# Side-chain replacements in a minibinder against the ATP synthase epsilon chain

The target is the ATP synthase epsilon chain from Lachnospiraceae.

Target sequence: MANVNTFGLQVMSINGIFFDGRAASITLPCSDGELCIQSHHEEMWVAIYAGEIKIRKPDGEVVTGVCGNGSVQFANNRCLVLADTIERPEDIDIRRAKEALEVAKERMRQKNSIAEYKMSQAAMARALSRLKATNKRIGGLD

Starting binder: MRRLRRIRRFLRPVMRVLRRFLRAKARGEEEAVEEEEEEIEEAAKAAEEELEETGGDPKPIEELAEKASVVELLLAEFQFLTRILEKNR

Predicted complex (target, then binder):
């Protein structure tokens, strides 16, 4: 109510509602680079592509998401982002690490050779160390 | 010029159907999701027709249709049509 330099923002995907509230800005991956939208932006309707989005809340907090292909519309000081997927970077890192761990565990159960077993242990070690790794792109629809 | 205005008129209702469906799905409102699914299916079919009329390459959409839910298909079609509008602004 008191924030004159804000706009209404909804960011949605098949995975659910990523953000619904007031924002000071949003930065989106477009075909020719990053697009930054602020309050009272002129009407627009553009495609977005796999990459990072950054939402600046009115209090200065930044919310980061990793999205696939989608679109953004701005009108009447309100912004709607529709993407096929959107997740927090930390959730992606954890999910990928868990998936890699499950694949490695399954390979260890199937023990047809000692070489396969040793490679599965290495994959598990890489999966566990990836919890520090960031910025793996999520595949989008093409 | 008339094609671009027609595409914009088509996309606006589709955007609203998508927003309602995704909101209902996120909230776990199963009856609302089921009610909206028929509109989603109709929108996806209409979007496919719009893509054919605009001369876009249908191959990526056809490959997706074999594997994806109807909502995933509609989101992809919506993005392709948005790209067509963007190029002709």
């Amino acid at each position: 109510m008191a924030n004159v330099n804000t706009f209404g923002l909804q960011v949605m995907s098949i995975n659910g509602i990523f953000f619904d509230g007031r924002a000071a800005s949003i930065t989106l991956p477009c075909s020719d680079g990053e697009l930054c939208i602020q309050s009272h932006h002129e009407e627009m309707w553009v495609a977005i592509y796999a990459g990072e989005i950054k939402i600046r809340k009115p209090d200065g907090e930044v919310v980061t998401g990793v999205c696939g292909n989608g679109s953004v519309q701005f009108a009447n000081n309100r912004c709607l982002v529709l993407a096929d997927t959107i997740e927090r970077p930390e959730d992606i890192d954890i999910r990928r690490a868990k998936e890699a761990l499950e694949v490695a565990k399954e390979r260890m159960r199937q023990k047809n050779s000692i070489a396969e077993y040793k490679m599965s242990q290495a994959a598990m070690a890489r999966a566990l160390s990836r919890l520090k790794a960031t910025n793996k792109r999520i595949g989008g629809l093409d | 010029m008339r094609r671009l205005r027609r595409i914009r008129r088509f996309l606006r209702p589709v955007m609203r159907v998508l927003r309602r469906f995704l909101r209902a799905k996120a909230r776990g409102e199963e009856e609302a999701v089921e009610e909206e699914e028929e509109e989603i299916e109709e929108a996806a079919k209409a979007a496919e027709e719009e893509l054919e009329e605009t001369g876009g390459d249908p191959k990526p959409i056809e490959e997706l249709a074999e594997k994806a839910s109807v909502v995933e298909l509609l989101l992809a079609e919506f993005q392709f049509l948005t790209r067509i509008l963007e190029k002709n602004r």

All structures and outcomes here are computed, and none is measured in a laboratory.

## Arg23 to Ile, Gln79 to His

In the starting binder, our first parent, Arg23 grazes target Gln10, Met12, Ile17 and Asp20. Binder Gln79 hydrogen-bonds to the backbone of target Ile48 and rests against Asn69 and Gly70.

Predicted affinity is severely compromised, so the parent stays. No reliable complex emerges, leaving no contacts to show which replacement is responsible.

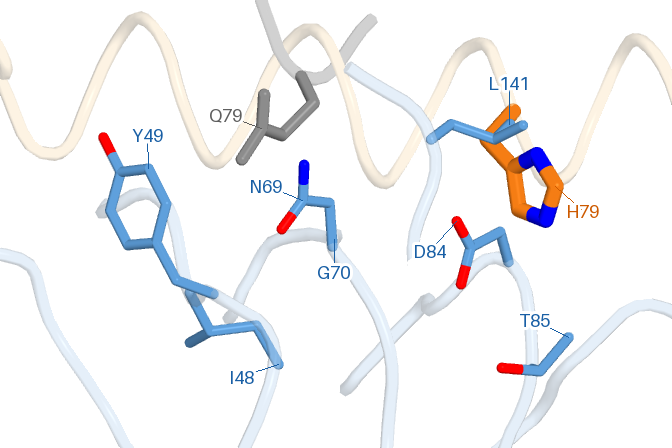
Gln79 to His, overlaid on the parent's pose, with the old side chain gray, the new one orange, and target residues including Ile48, Asn69 and Gly70 blue. Each close-up shows one of several predicted models, with close polar atoms joined by dashes; the text counts only contacts that most of the models share.

## Met15 to Phe, Lys67 to Glu, Gln79 to His

Binder Met15 touches target Gln73 and Leu80, while binder Lys67 has no steady partner. Gln79 meets target Ile48, Asn69 and Gly70.

This variant is predicted to bind less tightly and is dropped. Phe15 adds target Leu82, but His79 keeps only target Asn69, and binder Thr82 loses its hydrogen bond to target Trp45. In this combination, poorer anchoring of helix 4 may outweigh the added packing.

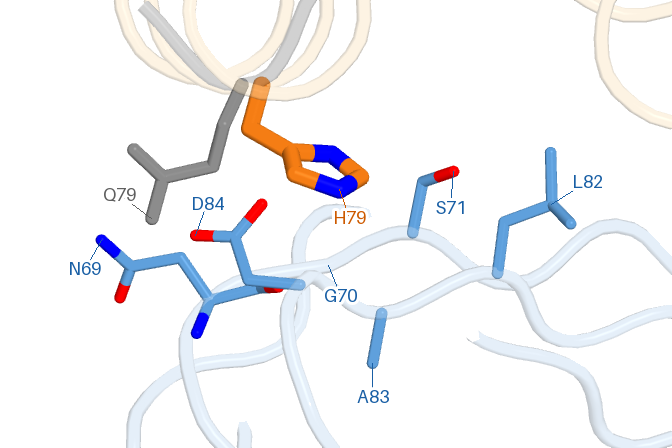
Gln79 to His near target Asn69, Gly70 and Ser71, with the parent overlaid on the new pose.

## Lys67 to Glu, Arg83 to Glu

Binder Lys67 makes no lasting contact, whereas Arg83 lies against target Ala47 and Tyr49.

By prediction, the pair probably impairs recognition, and the parent stands. Glu83 hydrogen-bonds to target Tyr49 but leaves Ala47, and binder Thr82 again loses its bond to target Trp45. The shorter, acidic side chain may suit this patch less well, although its effect is not isolated.

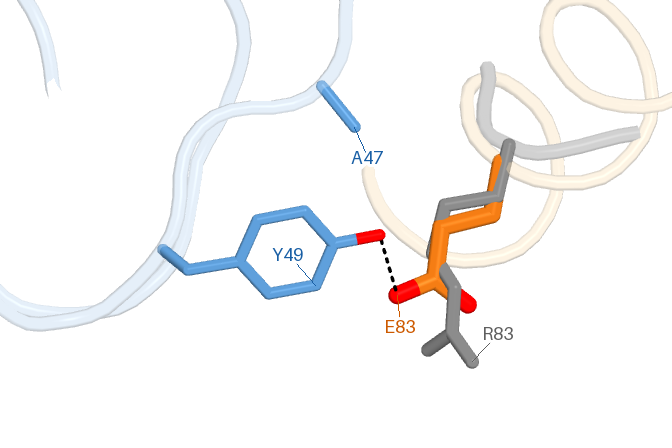
Arg83 to Glu beside target Ala47 and Tyr49.

## Leu22 to Phe, Glu72 to Asp

Binder Leu22, in helix 1, sits against target Met12, Ser13 and Ile14. From helix 4, Glu72 also reaches target Ile14.

Computed affinity goes sharply down, and both replacements are discarded. The binder cannot be placed with confidence. Perhaps the rigid ring crowds this patch, or the shorter aspartate falls short of it.

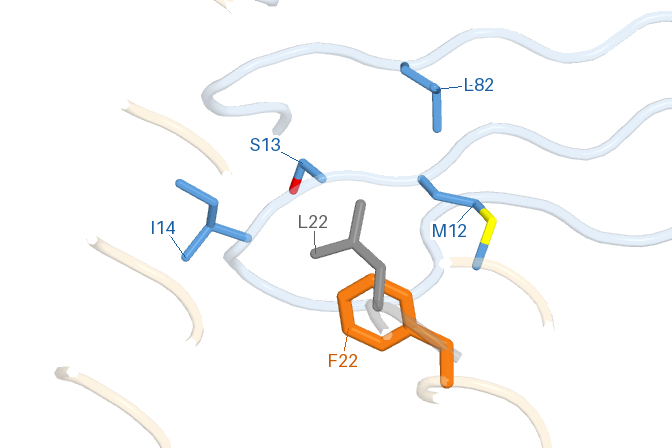
Leu22 to Phe on the parent's pose, near target Met12, Ser13 and Ile14.

## Glu72 to Tyr, Phe80 to His

Both positions lie in binder helix 4, where Glu72 touches target Ile14 and Phe80 has no steady target partner.

With these replacements, the complex is expected to be far less stable, so the parent remains. No dependable pose is available to explain the loss.

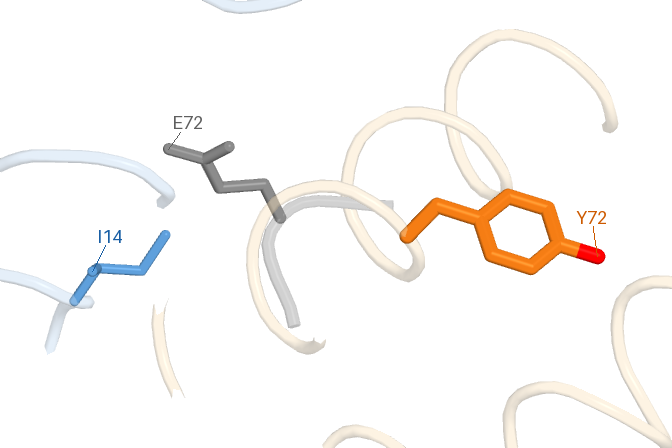
Glu72 to Tyr on the parent's pose, beside target Ile14.

## Phe78 to Leu, Gln79 to His

Binder Phe78 leans on target Trp45 and Ser71. Its neighbor Gln79 bonds to the backbone of target Ile48 and touches Asn69 and Gly70.

The pair improves predicted affinity, and this variant becomes the parent. In a shifted pose, His79 hydrogen-bonds to the backbones of target Ile48 and Gly70 and also reaches Tyr49. The backbones of binder Leu78 and His79 bond to target Ser71, and binder Thr82 switches its hydrogen bond from target Trp45 to Ser71.

His79 also appears in two weaker variants, so context seems to matter. The smaller leucine may let helix 4 settle against the target strand.

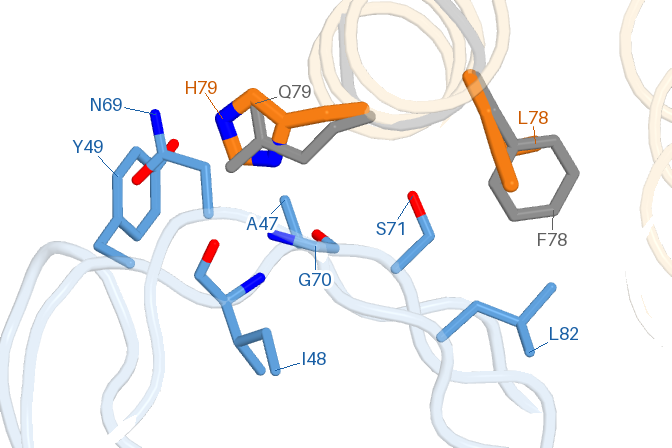
Phe78 to Leu and Gln79 to His near target Ile48, Tyr49, Gly70 and Ser71, with the old binder overlaid on the new pose.

## Arg19 to Asn, Glu66 to Asp

Binder Arg19 hydrogen-bonds to target Gln10 and lies along Gln10, Met12 and Leu80. Binder Glu66 has no steady contact.

Modelled affinity is badly compromised, and neither replacement is kept. Asn19 retains the hydrogen bond but packs only against target Leu80, and the binder's backbone bonds to target Ser71 disappear. Arginine's long aliphatic stem probably supplies packing that asparagine cannot.

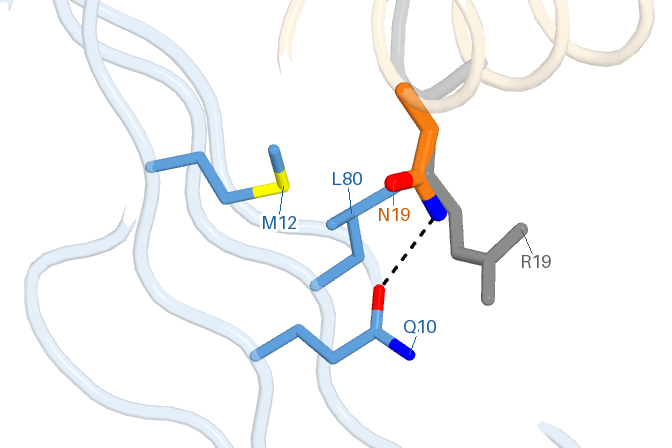
Arg19 to Asn among target Gln10, Met12 and Leu80.

## Arg83 to Leu, Glu86 to Tyr

In this parent, binder Arg83 touches and hydrogen-bonds to target Tyr49, while binder Glu86 rests on target Val46.

The prediction is that this variant may well bind less tightly, so it is set aside. The pose shifts, with Leu83 against target Ala47 and Tyr49, and binder Tyr86 still only on target Val46. Leucine's side chain cannot hydrogen-bond, which may explain part of the loss.

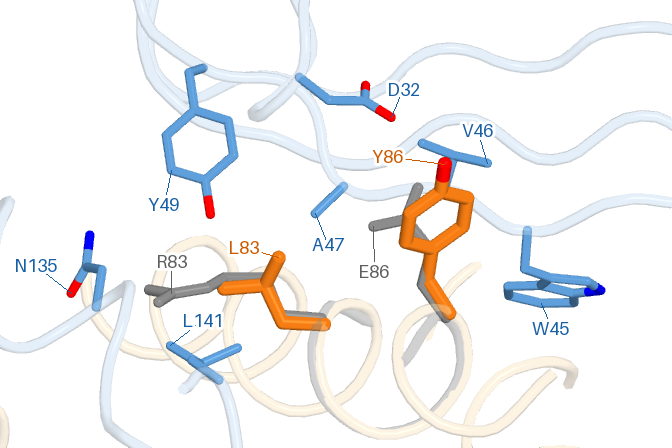
Arg83 to Leu and Glu86 to Tyr near target Val46, Ala47 and Tyr49, with the parent overlaid on the new pose.

## Glu52 to Lys, Ala68 to Ile, Glu86 to Met

Binder Glu52 in helix 2 and Ala68 in a loop lack steady target contacts. Glu86 touches target Val46.

As modelled, these replacements greatly impair recognition, and the parent is retained. Met86 keeps the same partner, but the binder moves and loses its backbone bonds to target Ser71. A bulky residue in the loop preceding helix 4 could displace that helix.

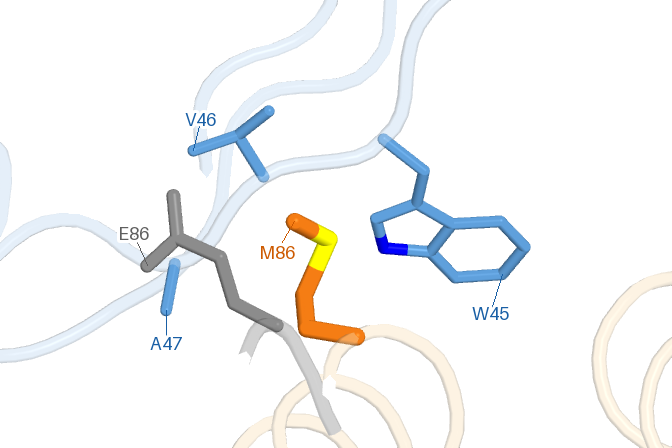
Glu86 to Met beside target Trp45, Val46 and Ala47.

## Glu41 to Lys, Ala65 to Pro, Glu77 to Asp

These binder residues sit in helices 2, 3 and 4 respectively, and none steadily touches the target.

Computed affinity is about flat, so the parent stays. In a shifted pose, binder Asp77 and Glu48 form salt bridges with target Lys118. Binder Leu73 and Leu75 gain target Ala115 and Asp84 respectively, while binder His79 stops packing against target Gly70. New contacts need not add up to a predicted gain.

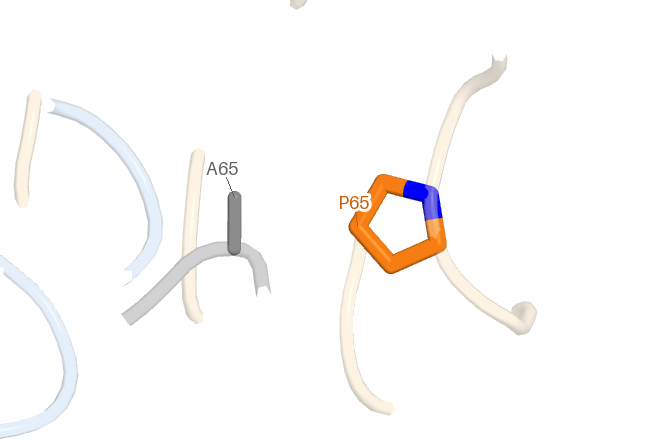
Ala65 to Pro, with the parent overlaid on the new pose and no target residue close enough to draw.

## Leu11 to Val, Met15 to Val, Glu77 to Ala

Binder Leu11 touches target Trp45, and binder Met15 spans target Trp45, Ser71, Gln73, Leu80 and Leu82. Binder Glu77 has no steady partner.

The resulting complex is expected to be much less stable, and the variant is dropped. Both valines reach only target Trp45, the pose shifts, and the backbone bonds to target Ser71 are lost. Valine is probably too short at position 15 to cover this largely hydrophobic strand surface.

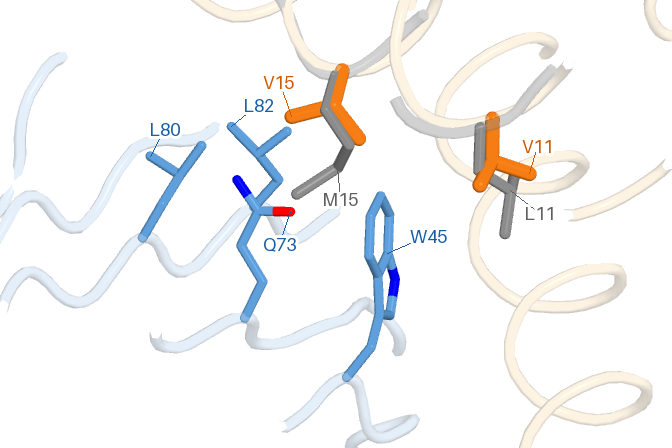
Leu11 to Val and Met15 to Val near target Trp45, Gln73, Leu80 and Leu82, with the parent overlaid on the new pose.

## Arg8 to Lys, Met15 to Phe, Glu86 to Ile

Binder Arg8 only brushes target Trp45. Met15 covers the patch just described, and Glu86 touches target Val46.

Together, these replacements improve predicted affinity, and all are carried into the new parent. Lys8 settles on target Trp45, Phe15 keeps methionine's partners and adds target Val72, and binder Ile86 covers target Trp45, Val46 and Ala47. As the pose shifts, binder Leu78 and Thr82 lose their hydrogen bonds to target Ser71.

Broader nonpolar packing plausibly outweighs those losses. No single replacement can take the credit, and Phe15 has already appeared in a weaker combination.

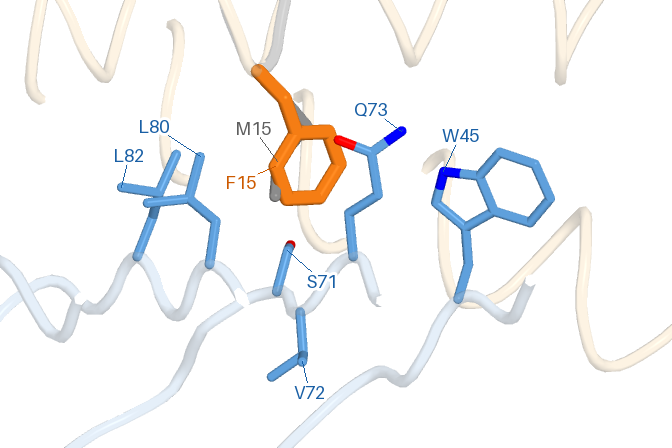
Met15 to Phe among target Trp45, Ser71, Val72, Gln73, Leu80 and Leu82, with the old binder overlaid on the new pose.

## Ala68 to Leu, Thr82 to Val

Binder Ala68 has no steady partner, while Thr82 nestles against target Trp45, Val46 and Ala47.

Predicted affinity is heavily compromised, no trustworthy pose emerges, and the parent stands. Valine keeps threonine's shape without its hydroxyl, but that hydroxyl makes no hydrogen bond to the target in this parent. The larger loop residue is therefore also a suspect.

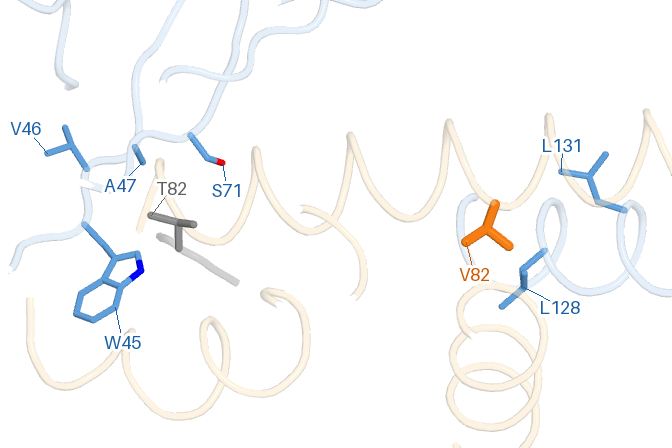
Thr82 to Val on the parent's pose, near target Trp45, Val46, Ala47 and Ser71.

## Pro60 to Ala, Ala68 to Leu

Both are binder loop residues without lasting target contacts.

This variant is predicted to bind far less tightly and is discarded. It has no reliable pose. Every variant that enlarges Ala68 fares much worse, suggesting that the binder's fold needs a small residue there, although other replacements always accompany it.

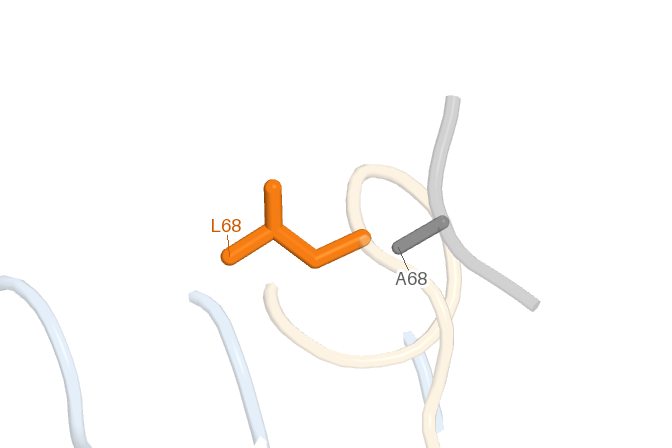
Ala68 to Leu on the parent's pose, with no target residue near enough to show.

## Leu22 to Thr, Glu52 to Ser, Leu73 to Lys

Binder Leu22 contacts target Met12 and Ser13. Binder Glu52 and Leu73 have no steady partners.

The computation points to strongly impaired recognition, so the parent remains. The binder shifts, placing Thr22 against target Met12 and Gly16. Binder Thr82 regains its bond to target Ser71, but binder His79 loses its backbone bond there. Small, polar threonine may be a poor substitute for leucine against methionine.

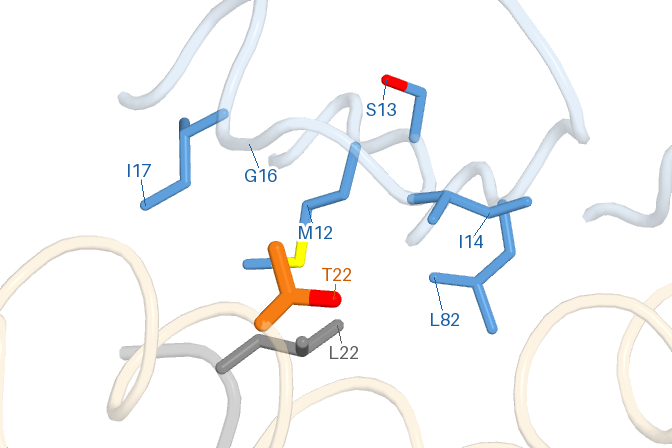
Leu22 to Thr near target Met12, Ser13 and Gly16.

## Leu75 to Phe, Leu78 to Gln

In binder helix 4, Leu75 and Leu78 touch target Ile14 and Ser71 respectively.

Computed affinity drops steeply, and neither replacement is kept. With no credible pose, the cause is uncertain: phenylalanine may crowd the interface, or glutamine may bury an unpaired polar group.

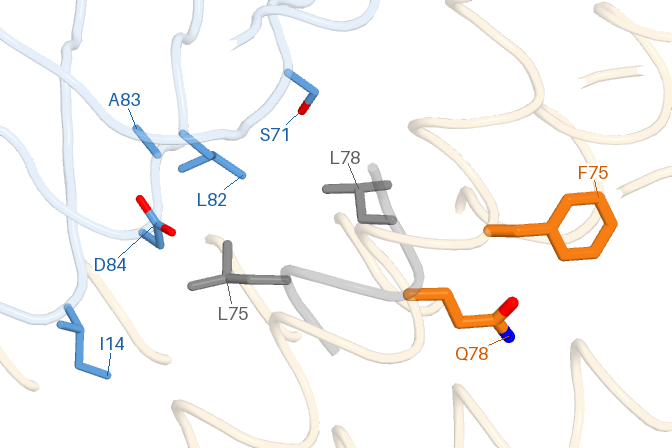
Leu75 to Phe and Leu78 to Gln near target Ile14, Ser71 and Leu82.

## Glu34 to Lys, Ala44 to Ser, Leu81 to Met

Binder Glu34 and Ala44 lie in helix 2 and Leu81 in helix 4, all without steady target contacts.

With these replacements, the complex is expected to be less stable, so the parent stays. The pose shifts, but the new residues make no steady contact either, and the interface offers no explanation.

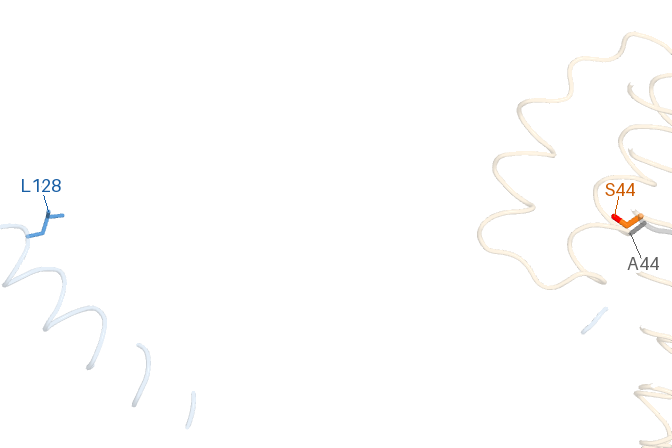
Ala44 to Ser, with target Leu128.

## Leu22 to Gly, Pro60 to Glu, Leu64 to Ile

Binder Leu22 rests on target Met12 and Ser13. Binder Pro60 in a loop and Leu64 in helix 3 lack steady partners.

The combination greatly weakens predicted affinity and is dropped. No convincing pose is found. Glycine removes the packing side chain and tends to destabilize helices, so it is a likely contributor.

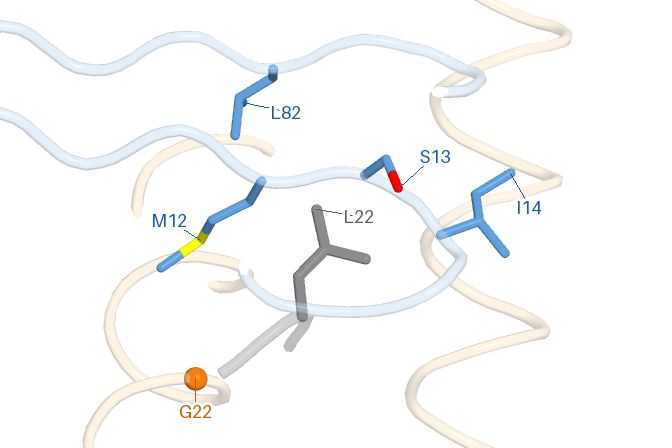
Leu22 to Gly on the parent's pose, near target Met12, Ser13 and Ile14.

## The best design

The best design carries Arg8 to Lys, Met15 to Phe, Phe78 to Leu, Gln79 to His and Glu86 to Ile. It is predicted to bind far better than the starting binder, with a confidently modelled interface.

Final sequence: MRRLRRIKRFLRPVFRVLRRFLRAKARGEEEAVEEEEEEIEEAAKAAEEELEETGGDPKPIEELAEKASVVELLLAELHFLTRILIKNR

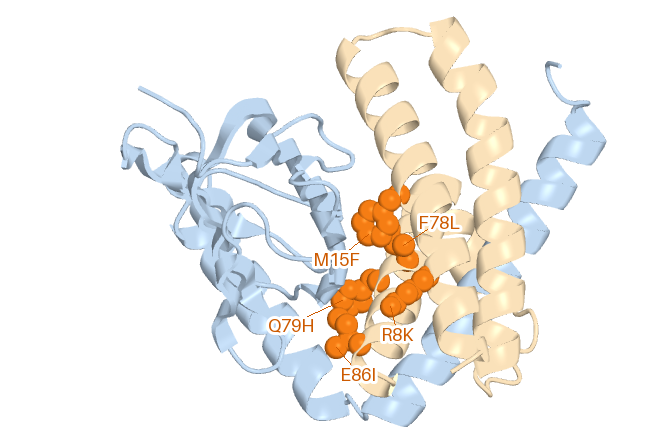
The final complex, with the target pale blue, the binder pale orange and the side chains that differ from the start as orange spheres.

## What this target wants from a binder

The predictions favor broad nonpolar coverage of the target's strands by helices 1 and 4, supported by hydrogen bonds. On binder helix 1, they favor a large hydrophobic residue at position 15, with Lys8, Leu11 and Arg12 gathered around target Trp45. Binder Arg12 also forms a salt bridge with target Glu43. A long arginine at 19 and leucine at 22 suit the patch around target Met12.

On binder helix 4, the favored combination is leucine at 75 and 78, histidine at 79, threonine at 82, arginine at 83 and isoleucine at 86, with Glu72 beside target Ile14. The backbone bond from binder His79 to target Ser71 looks worth preserving, since its loss repeatedly accompanies large predicted drops.

The predictions disfavor variants that shorten binder positions 15 or 19, replace Leu22, Glu72 or Arg83, or enlarge Ala68 in its loop. Because the replacements come in groups, each preference is an inference that may depend on its neighbors.